Side-chain variants of a minibinder against a NUDIX hydrolase

The target, a NUDIX hydrolase from Thermoanaerobacteraceae: MKQIIVGVGGIVIKDSKILLVRHTYGQFKGKWIIPGGHIEAGENIDDAVLREIKEETSIEARVKNIISIRSILLPDGNSEIYIVFLLDYVSGIPTPDGIENDAADFFDIDKVIYDENVVYLSRYLIKKGIDAQL

The starting binder, 70 residues long: MKKRKVIIKISKEFKEPLLDALKEFFGDDVEVKDEGDFVSFIFESPEEVFNKLKDFDGPSEFLKKLEEEE

The two are predicted to dock like this:
């Protein structure tokens, strides 16, 4: 049965670097992607993105703005509204969750946007977020 | 067919950015409830209206890759 899912993603900026995680599963196994996940019942989406980033990377961040809303057709046939935030780094050392992600780190923005080991949608959104700041 | 109802909640300081983004797709169909510390955005649309979000950012290479098997 099809349903609408609400998901969030976060572009965390620290000293001109972008936080990414490496997936251990699915079609993007071994690829780097911006952190994110689905909201929990009753959860504010800005709280959700902070929670997902903390869970996946141990990074504390602060929401700065919204940069994108889009739909994604998931492999199971469900549609997702995917809301992407721009965030500032607050504290923490990137530490992957060890389950869905086996690595987490900050990368130079100018290298990320051309790196095919980074998922295309993530590269696109990072570029869009950077352009929006200019 | 059936309309899909979505409720999105956000802290009140981000009301205007989210409202601006949602109006692009849903226009007058977005109900806004100020609930103190947070704001609820409620909208209900046929599924085909949701699919216009793909067209707003454009069909991306990402969506084409999702349709292809690994």
């Amino acid at each position: 049965m099809k349903q609408i899912i609400v998901g969030v993603g976060g572009i965390v900026i620290k000293d001109s670097k972008i936080l990414l995680v490496r997936h251990t599963y699915g079609q993007f196994k071994g690829k780097w992607i911006i952190p994110g996940g689905h909201i929990e019942a009753g959860e504010n989406i800005d709280d959700a993105v902070l929670r997902e980033i903390k869970e996946e990377t141990s990074i504390e961040a602060r929401v700065k703005n919204i940069i994108s809303i889009r739909s994604i057709l998931l492999p199971d046939g469900n549609s997702e509204i995917y809301i992407v935030f721009l965030l500032d780094y607050v504290s923490g050392i990137p530490t992957p969750d060890g389950i869905e992600n086996d690595a987490a780190d900050f990368f130079d923005i100018d290298k990320v946007i051309y790196d095919e080991n980074v998922v295309y949608l993530s590269r696109y959104l990072i570029k869009k977020g950077i352009d929006a700041q200019l | 067919m059936k309309k899909r109802k979505v409720i999105i909640k956000i802290s009140k300081e981000f009301k205007e950015p989210l409202l601006d983004a949602l109006k692009e797709f849903f226009g007058d169909d977005v109900e806004v409830k100020d609930e103190g510390d947070f704001v609820s955005f409620i909208f209900e649309s046929p599924e085909e209206v949701f699919n216009k979000l793909k067209d707003f950012d454009g069909p991306s290479e990402f969506l084409k890759k999702l349709e292809e098997e690994e």

The site was largely a surface of target strands, rich in isoleucine (I4, I66, I69, I81) and bordered by charged D46, R70 and K128. The binder's first strand ran from the target's N-terminus to target N44, I45 and D46. Its first helix covered target I66 and I69, and its fourth strand lay near target S68, R70 and S71. All structures and binding effects here were computed, so experiments might show otherwise.

1. Binding by the F43I, D57F variant was predicted to surpass that of the start, making it the incumbent, the design on which further edits were built. In the fourth strand, D57 had formed salt bridges with target R70 and K128; F57 instead lay across target I66 to I69 and made a backbone hydrogen bond with target K128. In the third strand, I43 lost the old ring's contact with target I81. Covering the isoleucines may have outweighed the lost charge pairs, but the pose shifted and neither edit was tested alone.

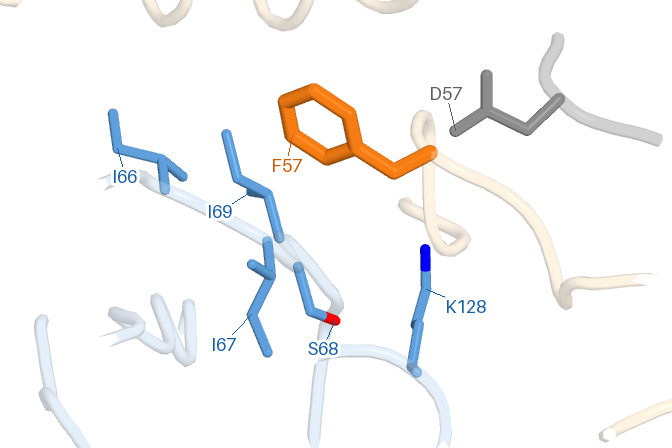
D57F beside target I66 to I69 and K128, with the old binder superposed on the new pose (old side chain gray, new orange, target residues blue). These views use one predicted model apiece and draw its polar contacts as dashes; only those that persist from model to model count as bonds in the text.

2. F14W came out as probably indistinguishable from the incumbent in modelled binding, and was not kept. The larger ring extended this loop residue's reach from target V63 to D46, K64 and N65. The binder also moved, and its I10 left target I66, perhaps cancelling any gain.

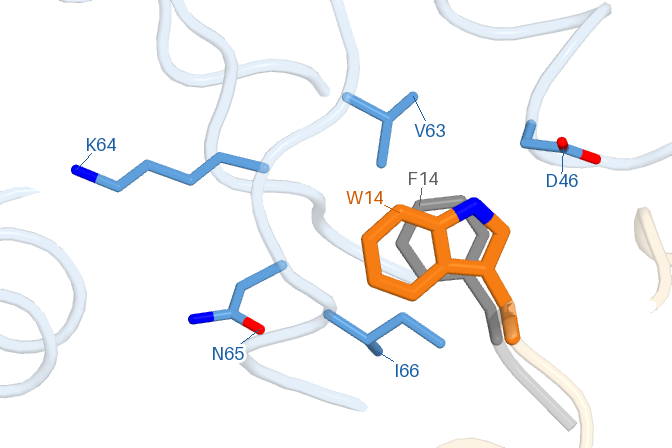
F14W near target D46 and V63 to I66.

3. Had the binder taken on I8L and E47D, the expected result would have been no change in binding, so the incumbent stood. First-strand residue 8 traded target I45 for target V6 in a shifted pose, plausibly an even hydrophobic exchange. Neither acid at position 47, in the second helix, touched the target consistently.

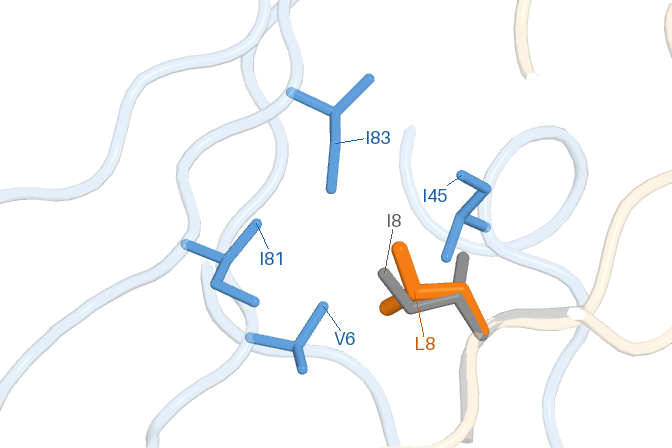
I8L among target V6, I45, I81 and I83.

4. After D55E, the binder was predicted to bind tighter, and the edit was carried forward. In the fourth strand, D55 had hydrogen-bonded to target Y124 and paired with target K128. Glutamate kept the hydrogen bond, gave up the salt bridge and rested against target R70 and Y124. Its extra methylene may have improved the fit, although the pose also adjusted, bringing binder R4 onto target M1 and binder I8 onto target I81.

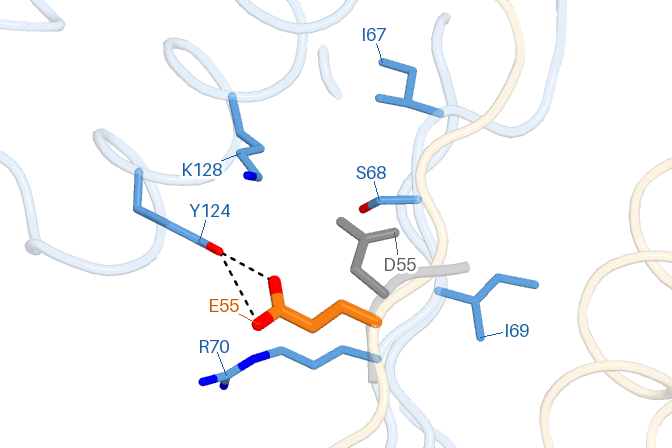
D55E with target R70, Y124 and K128.

5. When introduced into this binder, F14I impaired predicted binding and was dropped. The loop phenylalanine had by now spanned target D46, V63 and K64, whereas isoleucine reached only V63. As the pose moved, binder I10 also lost target D46 and F85. Since tryptophan had been tolerated, the position seemed to prefer a broad aromatic face.

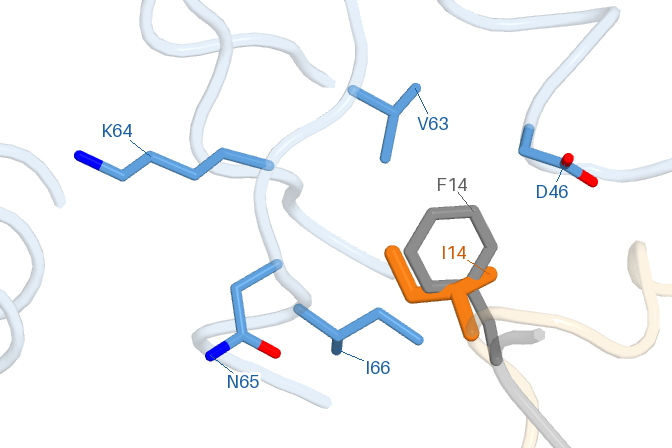
F14I near target D46, V63 and K64.

6. Relative to the incumbent, I10L made the computed interaction much weaker and was rejected. This first-strand residue still met target I45 and D46 but lost target F85. The binder shifted, its I8 leaving target I81 and its A21 leaving target I69. The two side chains are isomers, so shape probably mattered, perhaps along with isoleucine's greater preference for strands.

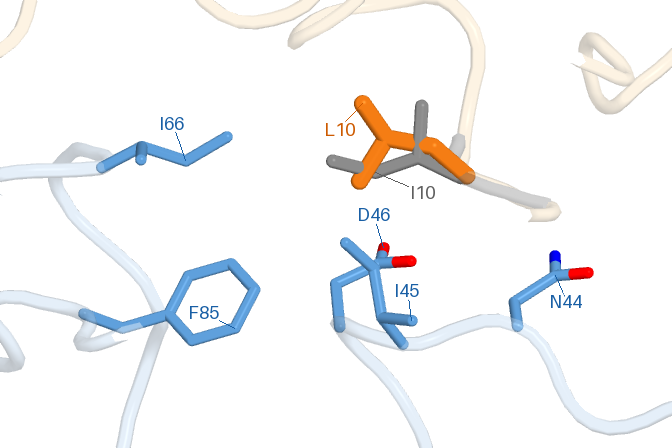
I10L beside target I45, D46 and F85.

7. Modelled binding by the F25L variant exceeded that of the incumbent, which it replaced. The ring in the first helix had touched target I69, R70 and S71; leucine kept only the hydrophobic partner, I69. Farther away, binder F62 gained target I11 and binder L63 gained target I130. The smaller residue may have let the binder settle more comfortably.

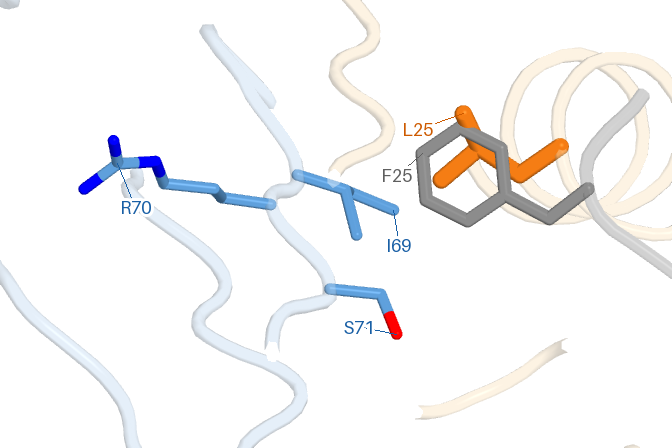
F25L against target I69, R70 and S71.

8. L63P with L66K registered as probably no different from the incumbent in predicted binding, and neither was retained. In the third helix, residue 63 exchanged target I130 and Q133 for I13, while residue 66 let go of target I13 and I109. A new hydrogen bond from binder S60 to the backbone of target G129 may have compensated.

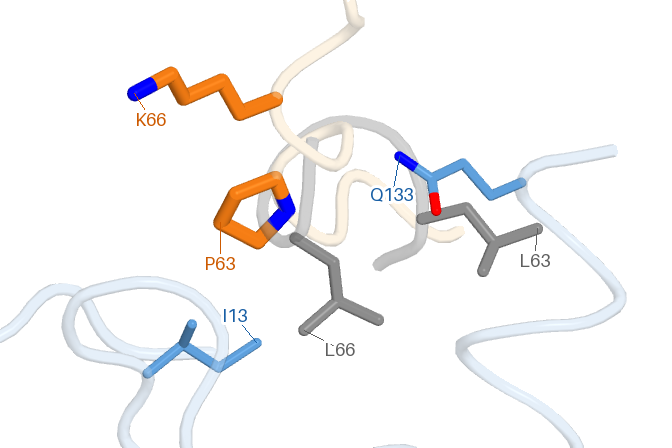
L63P and L66K near target I13 and Q133, with the old binder superposed on the new pose.

9. Adopting E61T would have left predicted binding unchanged, and the incumbent stayed. The loop glutamate only grazed target L86 and Q133, and threonine brushed those and target N65 just as lightly, so there was apparently little to lose.

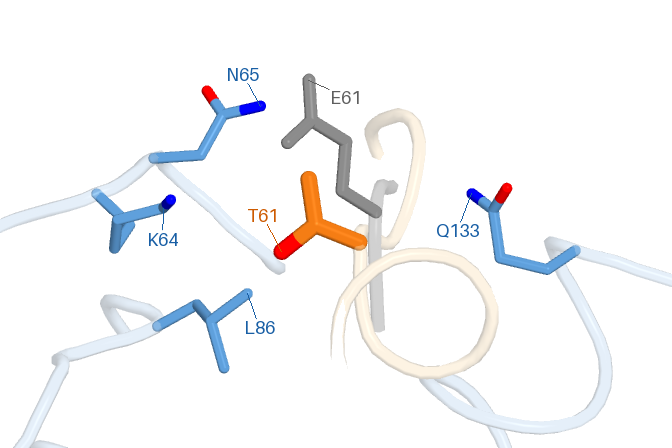
E61T near target N65, L86 and Q133.

10. After K9M, the binder was expected to bind far more loosely, and the edit was discarded. This first-strand position kept its main-chain hydrogen bond to target I45 but lost contact with target N44. The pose shifted, and binder R4 lost its hydrogen bonds to the backbone of target M1 and K2. Lysine may have suited the polar surroundings and helped position the whole strand.

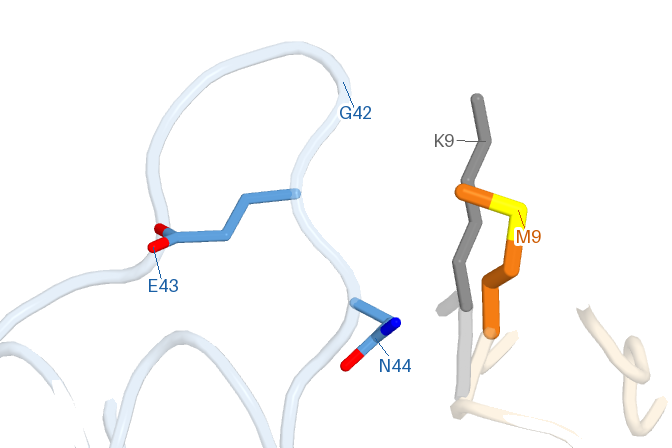
K9M beside target G42, E43 and N44.

11. Introduced together, G58W and L66W impaired computed binding and were set aside. Loop residue 58 kept its main-chain hydrogen bond to target I67 and added contacts along target I66 to I69. In the third helix, residue 66 held target I13 but swapped I109 for L86. Binder R4 came away from target M1. The added bulk may have strained the fit, though neither tryptophan could be blamed individually.

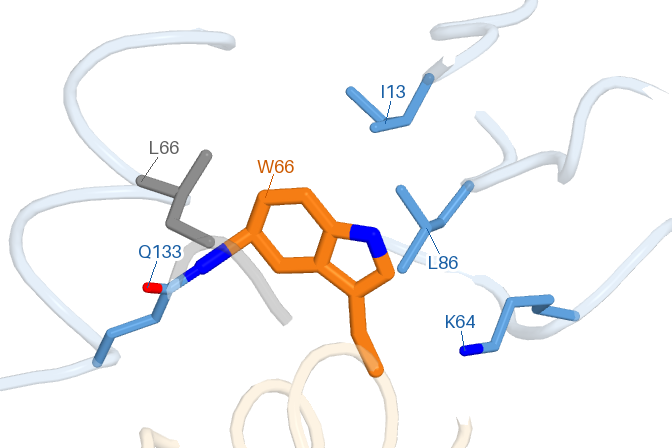
L66W near target I13 and L86, with the old binder superposed on the new pose.

12. Compared with the incumbent, F26V made the predicted interaction far weaker and was not kept. F26, in the first helix, had rested on target I81. Valine may have been too short to do so, or less suited to the helix, but the variant could not be placed reliably, leaving its contacts unknown.

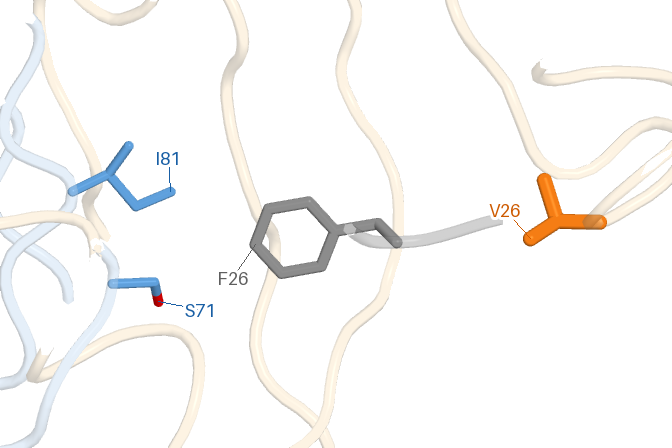
F26V near target S71 and I81, with the variant superposed on the earlier pose.

13. Predicted binding by the K64N variant resembled that of the incumbent, which remained in place. Binder K64, in the third helix, had only skimmed target Q133, and asparagine found no lasting partner, consistent with a peripheral position.

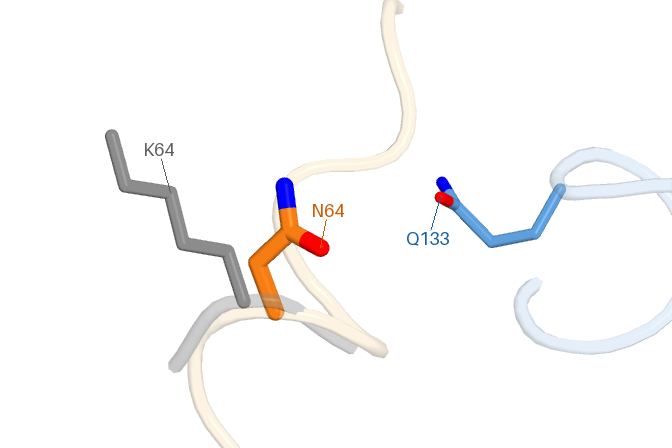
K64N near target Q133.

14. R4V emerged from the predictions as probably looser than the incumbent and was dropped. In the first strand, arginine had contacted target M1 and I4 and hydrogen-bonded to the backbone of target M1 and K2. Valine kept only I4, and binder L53 lost target R70. The short apolar side chain could not supply those hydrogen bonds, a likely reason for the loss.

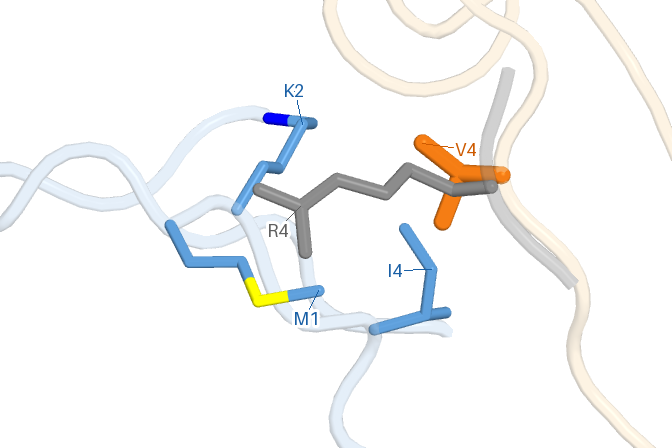
R4V with target M1, K2 and I4.

15. Had the binder taken on L53F and K65F, modelled binding would have stayed about the same, so neither was adopted. Loop residue 53 touched target R70 and I72 either way. In the third helix, residue 65 kept target I13 and traded its salt bridge with target D88 for packing against target K64, L86 and D88, possibly an even exchange.

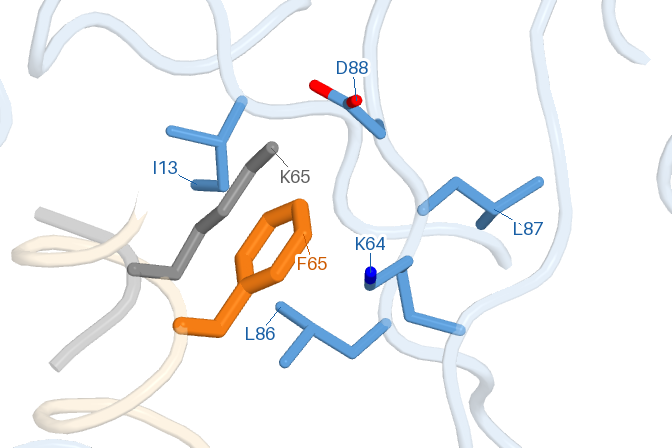
K65F among target I13, K64, L86 and D88.

16. After E61Y and E69M, the binder was predicted to bind as before, and the incumbent stood. Tyrosine turned a glancing loop contact into packing against target K64, N65 and L86. In the third helix, E69 had lain along target I13 to D15, hydrogen-bonding to the D15 backbone despite their like charges; methionine merely brushed target S16. Binder F62 and L66 also lost contacts, so gains and losses may have balanced.

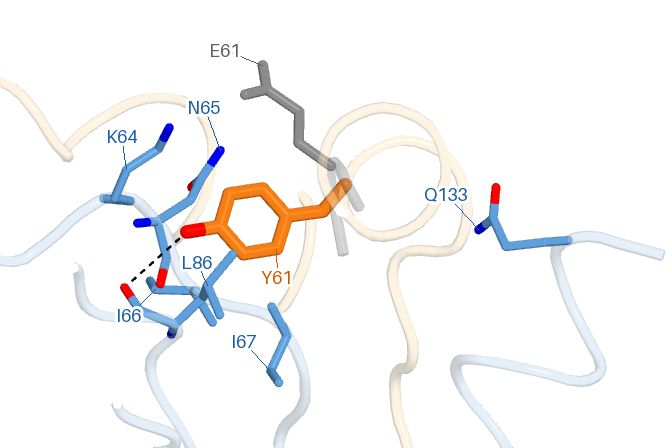
E61Y beside target K64, N65 and L86.

The best design in the series came from step 7. It carried F43I, D57F, D55E and F25L, and was predicted to bind far better than the start, with a confidently modelled interface.

Its sequence: MKKRKVIIKISKEFKEPLLDALKELFGDDVEVKDEGDFVSFIIESPEEVFNKLKEFFGPSEFLKKLEEEE

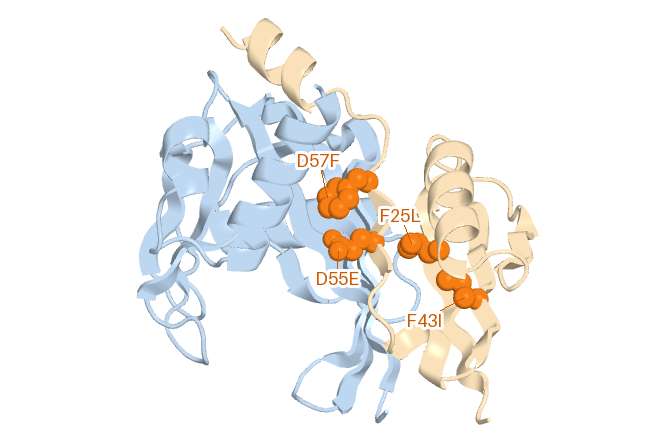
The final complex, target pale blue and binder pale orange, with side chains that differ from the start as orange spheres.

The predictions favored a binder that met this target with backbone hydrogen bonds and well-fitted hydrophobic side chains. Binder K54, F56 and G58 paired with the main chain of target S71, I69 and I67. Alongside them, glutamate was preferred to aspartate at 55, facing target Y124. Binder F57 lay against target Y124, L125 and K128, though its benefit was never separated from F43I. The first strand did best with arginine at 4 for the target's N-terminal backbone, lysine at 9 beside target N44, and β-branched isoleucine at 10 against target I45 and F85. Aromatic rings were favored at 14, by target V63, and at 26, by target I81, but the smaller leucine at 25, by target I69.

The predictions argued against shrinking binder residues 14 or 26, making 4 or 9 apolar, putting leucine at 10, or placing tryptophans at both 58 and 66. The third helix made broad contact, notably through binder F62, yet it and the preceding loop tolerated most edits without gain. Extra contact alone was a poor guide to tighter predicted binding.